Designing a minibinder for a Streptomyces DUF2087 domain-containing protein

Target: MSRALLSALADPERLKLYASIVRFGDAAEAAAGKAGQKHLARLIKAGLIEPLPDGSFKADASVFQDALAAETQGEEQGVPKELRPFFTEGRLRSMPMRPAVRHELLAYLVRSLFEEAHPYTEPEVNQRFATVHDDSAMLRRYCVEGGLLRRTKDGASYQAA

Starting binder: SRALREFERAFERAGSLLEKIRAALRYQRSPDGSPLDLVDYLASRYGRPFRSERERRALAASARSPRGLAEVLIDYVVERDD

This is the structural model for those sequences.
Amino acid sequence: MSRALLSALADPERLKLYASIVRFGDAAEAAAGKAGQKHLARLIKAGLIEPLPDGSFKADASVFQDALAAETQGEEQGVPKELRPFFTEGRLRSMPMRPAVRHELLAYLVRSLFEEAHPYTEPEVNQRFATVHDDSAMLRRYCVEGGLLRRTKDGASYQAA
Amino acid sequence: SRALREFERAFERAGSLLEKIRAALRYQRSPDGSPLDLVDYLASRYGRPFRSERERRALAASARSPRGLAEVLIDYVVERDD
């Protein structure tokens, strides 16, 4: 279970505000004060209230259904509990914004996708990252910059560090 | 522009964060909607000038999506408790 979702609803007034928005689609009066605005900001940042291009807001059970699906898939695939929110159906759906969490996720990917003491060409590295993410070059660059993959100076060979 | 003035009026009349976000989303959908003009308004309105042109453009880029726009507005509108 995502701790962000639990934390966002672990306040009686914030829970009531969320429930009102889910049921009626608007809670302007309930969110009018400074405390209400902070509650609303928390709900939006957690993804519980999703703004849409037409100016409406999506607030329904789908975020919980997605979180449960991601946790189940991560458990079946051996994904560490703290990293499960970033995966859907074995693919990386979002990159953590916090550098420390991002490094842990990239370290997991390298351990999962690459054997130690085995050289890979750049196309082979890209192909392995492509099994989990469309922008394989981004993952490769992050891993090299983070010291998780070591590259020869001519770029011909990569190896798990 | 006319869209920007309408946005500014709606934003100031809005009594809640949700209404402010709606006003901003409506502005972004308009033919004249500009993420740069929007973040410029926010910086001026809330007295928080950009540290660099790079920061200004990064905020404007973030504001192009509905989620990013909402987060930018929250950053300016909601007082941090820190």

Every structure and binding effect described here is a computational prediction, not a measurement.

1. What happens with R to V at position 22 and I to T at position 74? Computed binding goes down sharply from the starting design, which remains the incumbent. In the binder's helix 2, R22 forms a salt bridge with target D26 and rests on F57; in helix 5, I74 lies against target A41 and I44. Valine has no charge and threonine is less hydrophobic, so either could be responsible, but the variant has no reliable pose to inspect.

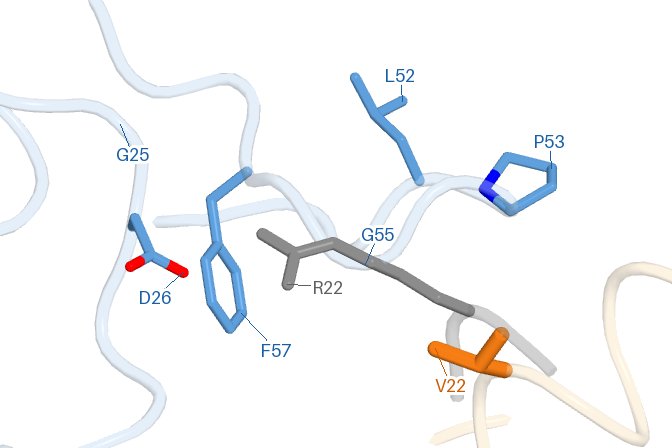
R to V at position 22 beside target D26 and F57, with the old side chain gray, the new one orange and the target blue. Here and below, any dashes link polar atoms that lie close in one sampled model; a bond that most other predictions lack is treated as absent in the text.

2. How about R to F at position 29, I to R at 74 and V to F at 77? The set is predicted to be very damaging, and its placement is uncertain. Binder R29 had leaned on the target's P53 and D54 loop, while V77 only grazed target Q37. Putting a charge against the target's nonpolar A41 and I44 is a plausible cost.

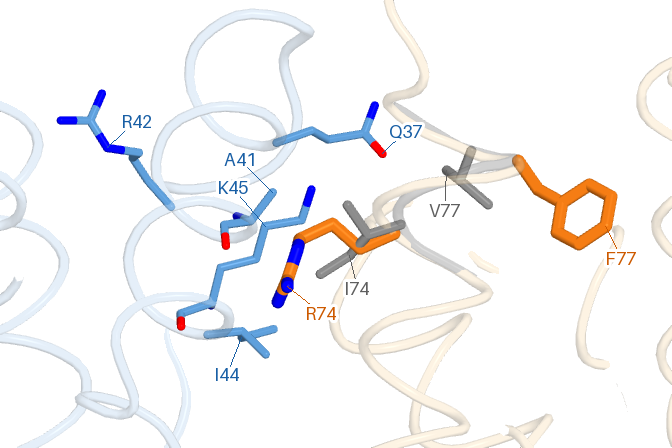
I to R at 74 and V to F at 77, overlaid on the earlier pose near target Q37, A41 and I44.

3. What do L to G at position 18 and R to E at 29 do? They are expected to hurt. Binder L18 sat against target L40 and F57, which glycine scarcely reaches, and binder E29 keeps target P53 but loses D54. A new salt bridge from binder D75 to target K45 apparently cannot compensate.

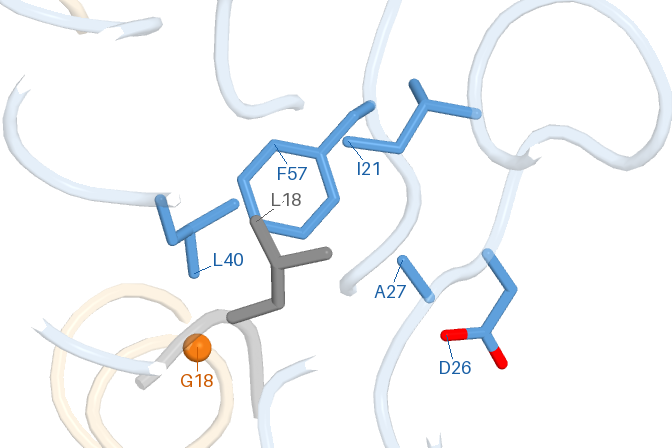
L to G at 18, with target L40 and F57.

4. And G to V at position 15 with R to S at 22? The predicted effect is strongly negative, with no dependable pose. Binder G15 is a loop residue that brushes target A32, and valine may restrict its backbone. Serine, like valine at 22 earlier, cannot form the salt bridge to target D26.

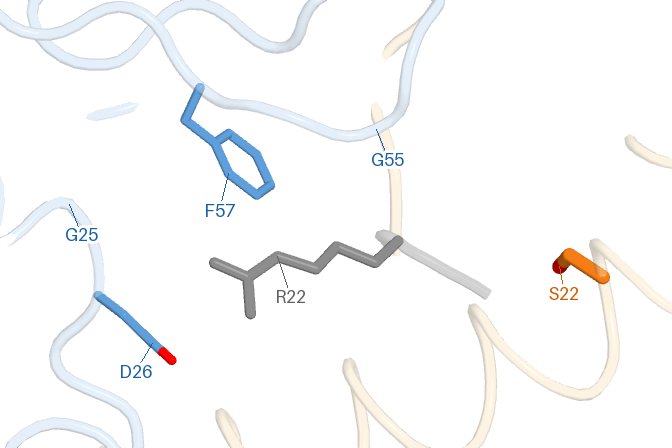
R to S at 22, overlaid on the earlier pose near target D26 and F57.

5. What follows from E to D at position 19, P to K at 66 and D to E at 81? The calculation heavily disfavors them and settles on no clear pose. The two acidic swaps are conservative, although binder D81 did pair with target K38. Lysine is the bigger departure, replacing a compact ring in helix 5 that fitted against target P51, L52 and P53.

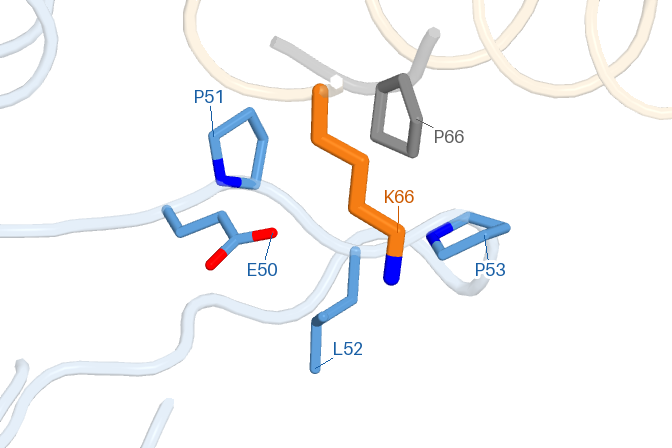
P to K at 66, with target P51, L52 and P53.

6. How does the binder take L to I at position 18, I to R at 21 and I to A at 74? Computed binding falls steeply, and the pose is unresolved. All were hydrophobic contacts: binder L18 and I21 shared target F57, and I74 covered target A41 and I44. Reshaping, charging and shrinking them together probably disrupts that packing.

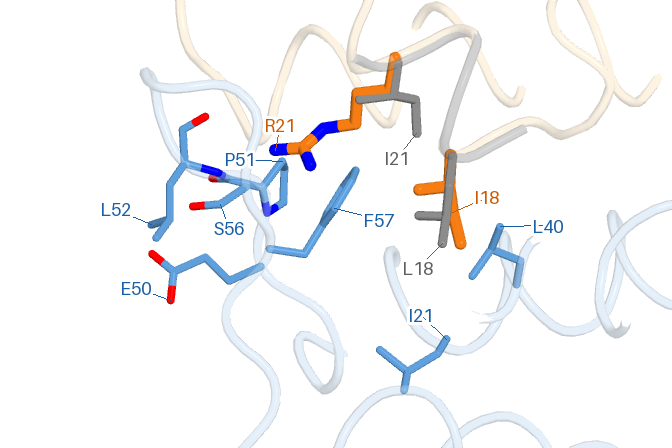
L to I at 18 and I to R at 21, overlaid on the earlier pose near target L40 and F57.

7. What about L to I at position 17, E to D at 71 and R to F at 80? This is predicted to be advantageous, and the variant becomes the incumbent. Binder I17 keeps the contact with target L40 and adds a backbone hydrogen bond to Q37. Binder D71 just reaches target K45, and F80 has no consistent partner. Elsewhere, binder L18 gains target I44, and I74 and E79 engage K45, while salt bridges to target K34 and K38 disappear. Closer seating on this target helix may explain the gain.

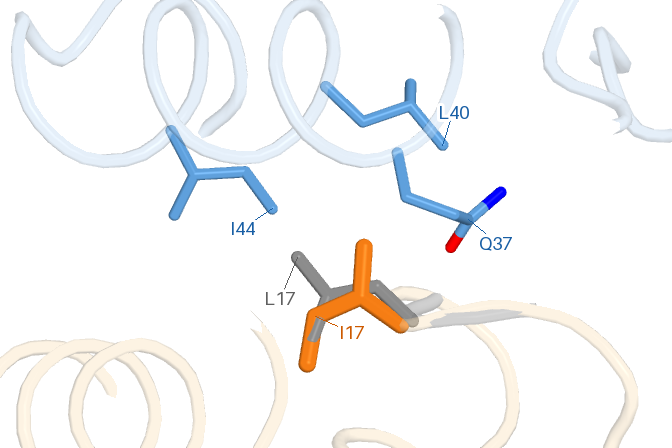
L to I at 17 near target Q37, L40 and I44, with the old binder overlaid on the new pose.

8. What comes of S to E at position 16 and R to F at 29? They are expected to hurt badly, and no trustworthy pose emerges. Binder S16 was at the fringe, near target Q37, and R29 lay against D54. An aromatic ring may suit that acidic loop poorly, though the glutamate could also be at fault.

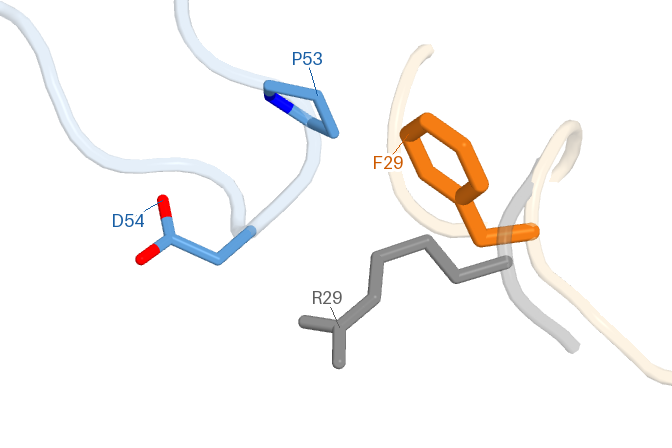
R to F at 29, overlaid on the earlier pose near target P53 and D54.

9. How do I to H at position 17, R to E at 67 and E to D at 79 fare? The predicted effect is strongly negative, leaving the pose in doubt. Histidine is a more polar neighbor for target L40. Glutamate cannot donate the hydrogen bond that binder R67 made to the backbone of target K45, and the shorter D79 may miss that lysine's charge.

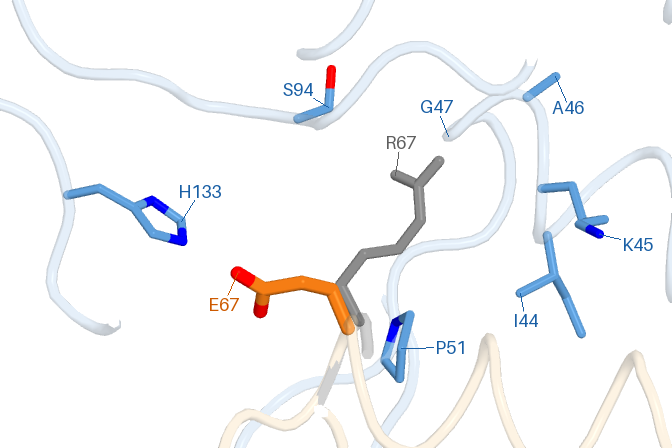
R to E at 67, overlaid on the earlier pose near target K45.

10. What happens with L to K at position 59 and V to F at 78? Computed binding goes up, making this the incumbent. Binder position 59, in helix 4, has no lasting target contact either way. In the binder's tail, F78 spreads over target Q37 as well as the K38 and A41 that valine touched. Binder F80 also reaches target A41, and D71 pairs with K45 as E79 lets go. The broader nonpolar cover is the likelier cause.

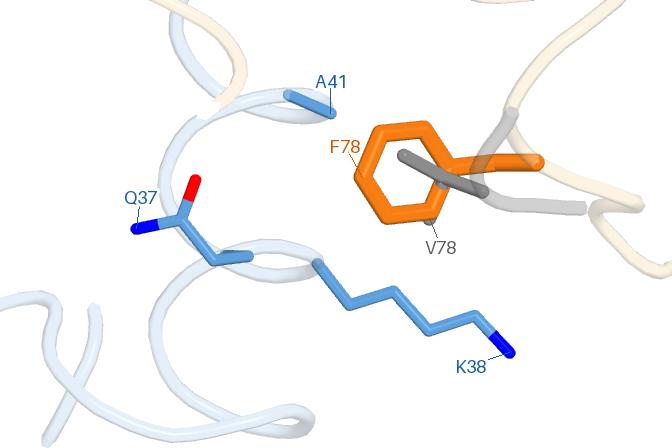
V to F at 78, with target Q37, K38 and A41.

11. What about E to Y at position 55, A to E at 61 and A to Y at 70? They are predicted to be severely damaging, with no credible pose. The old residues made little or no contact, so lost interactions explain little. Binder A70 does sit close to target I44 and P51, where tyrosine may not fit.

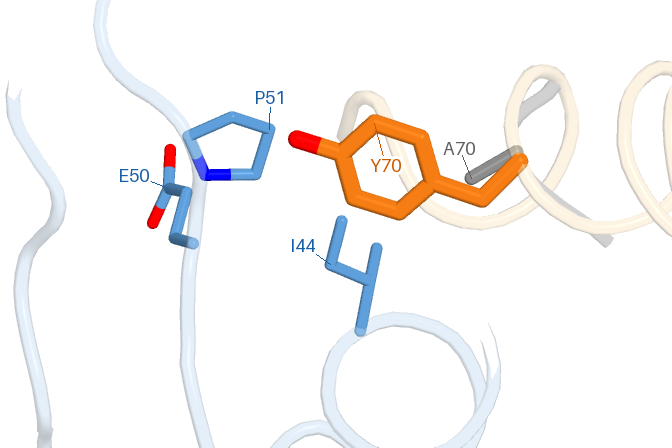
A to Y at 70, with target I44 and P51.

12. And A to S at position 58, R to D at 67 and D to H at 82? Computed binding drops a long way, and the placement is unclear. Binder A58 and D82 had at most glancing contact with the target. Aspartate at 67, like glutamate before it, cannot donate a hydrogen bond to the backbone of target K45.

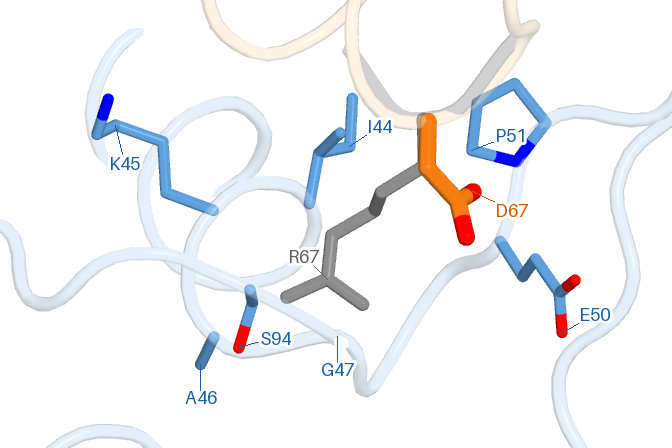
R to D at 67, overlaid on the earlier pose near target K45.

13. What do R to M at position 67, D to R at 75 and F to H at 80 do? The calculation disfavors them. The pose shifts, and binder M67 trades the hydrogen bond for contact with target E50 and P51. Binder R75 puts a positive charge beside target K45, where aspartate formed a salt bridge, although E79 regains one. Binder H80 gives up the phenylalanine's hold on target K38, A41 and R42. Any of these could contribute.

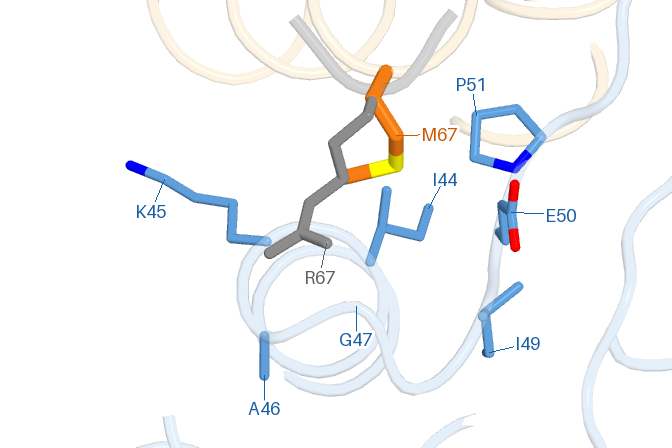
R to M at 67, with target K45, E50 and P51.

14. How about L to V at position 18, A to S at 58 and F to D at 78? The predicted effect is negative. Binder V18 keeps target L40 and F57 but exchanges I44 for A28, and S58 stays clear of the target. Binder D78 hardly meets target K38, and F80 loses A41 and R42. Reduced hydrophobic cover seems to outweigh a new salt bridge from binder D82 to target K38.

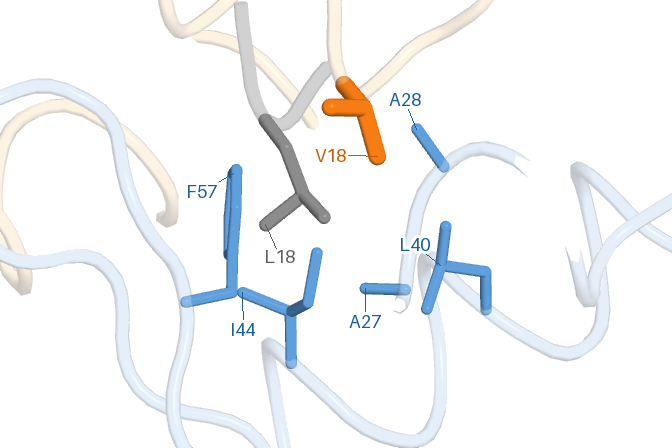
L to V at 18, with target A28, L40, I44 and F57.

15. What follows from L to F at position 18 and K to R at 20? The calculation favors the pair, which gives a new incumbent. Binder F18 retains target L40, I44 and F57 and extends to E29 and I49, while S16 gains a hydrogen bond to target E29. Neither residue at binder position 20 holds a steady contact. The ring probably fills this hydrophobic patch better, consistent with the setbacks in variants carrying glycine, isoleucine or valine here.

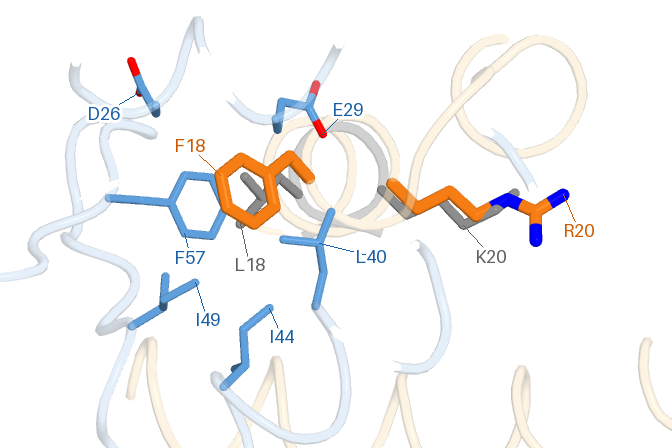
L to F at 18 and K to R at 20, with target E29, L40, I44, I49 and F57.

16. What comes of A to G at position 70, F to Y at 78 and E to D at 79? They are expected to hurt greatly, and no firm pose is found. Glycine may loosen the binder's helix 5, and tyrosine adds a hydroxyl to the ring lying on target Q37, K38 and A41. Binder E79 only skimmed target K38. These contacts do not readily explain so large a drop.

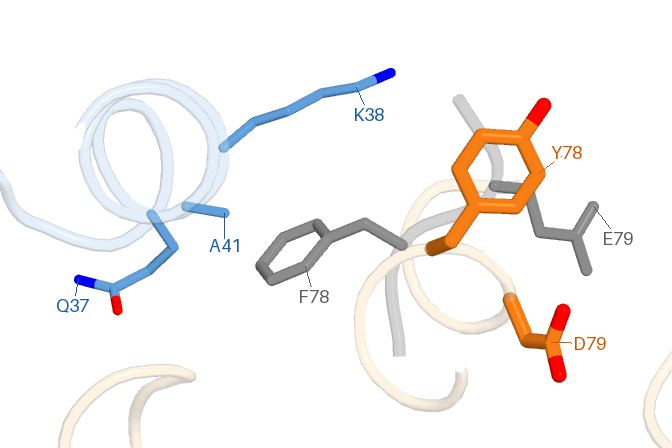
F to Y at 78 and E to D at 79, overlaid on the earlier pose near target Q37, K38 and A41.

The best design is variant 15, which also carries the changes from variants 7 and 10. Its predicted binding is far better than the starting design's, and its interface is modelled with confidence.

Final binder: SRALREFERAFERAGSIFERIRAALRYQRSPDGSPLDLVDYLASRYGRPFRSERERRAKAASARSPRGLADVLIDYVFEFDD

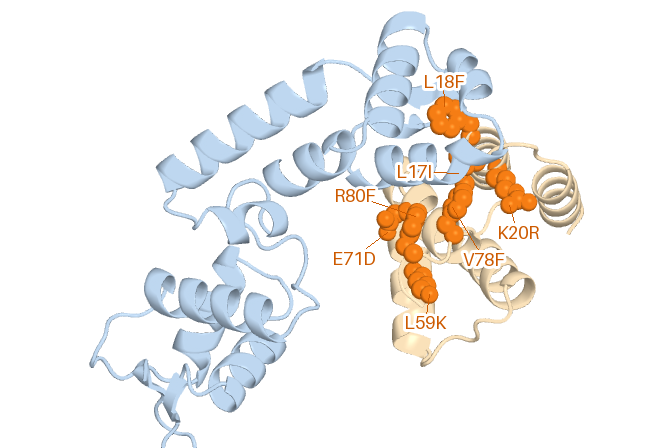
The final complex, with the target pale blue, the binder pale orange and the changed side chains as orange spheres.

What does this target want? Changes always came in groups, so individual preferences are inferred. The predictions favor hydrophobic cover of target L40, I44, I49 and F57, supplied by binder I17, F18 and I21. They also favor binder I74, F78 and F80 along the target helix from Q37 to K45.

Around that core, the favored design pairs binder R22 with target D26, and binder D71 and D75 with target K45. Binder R29 and P66 meet the target's P51 to D54 stretch. Binder R67 is not among the final contacts, but every variant replacing it lowers computed binding.

The predictions argue against small or polar replacements at binder positions 18, 74 and 78, losing the arginine at 22 or 29, acids at 67, a positive charge at 75, and bulk at 70.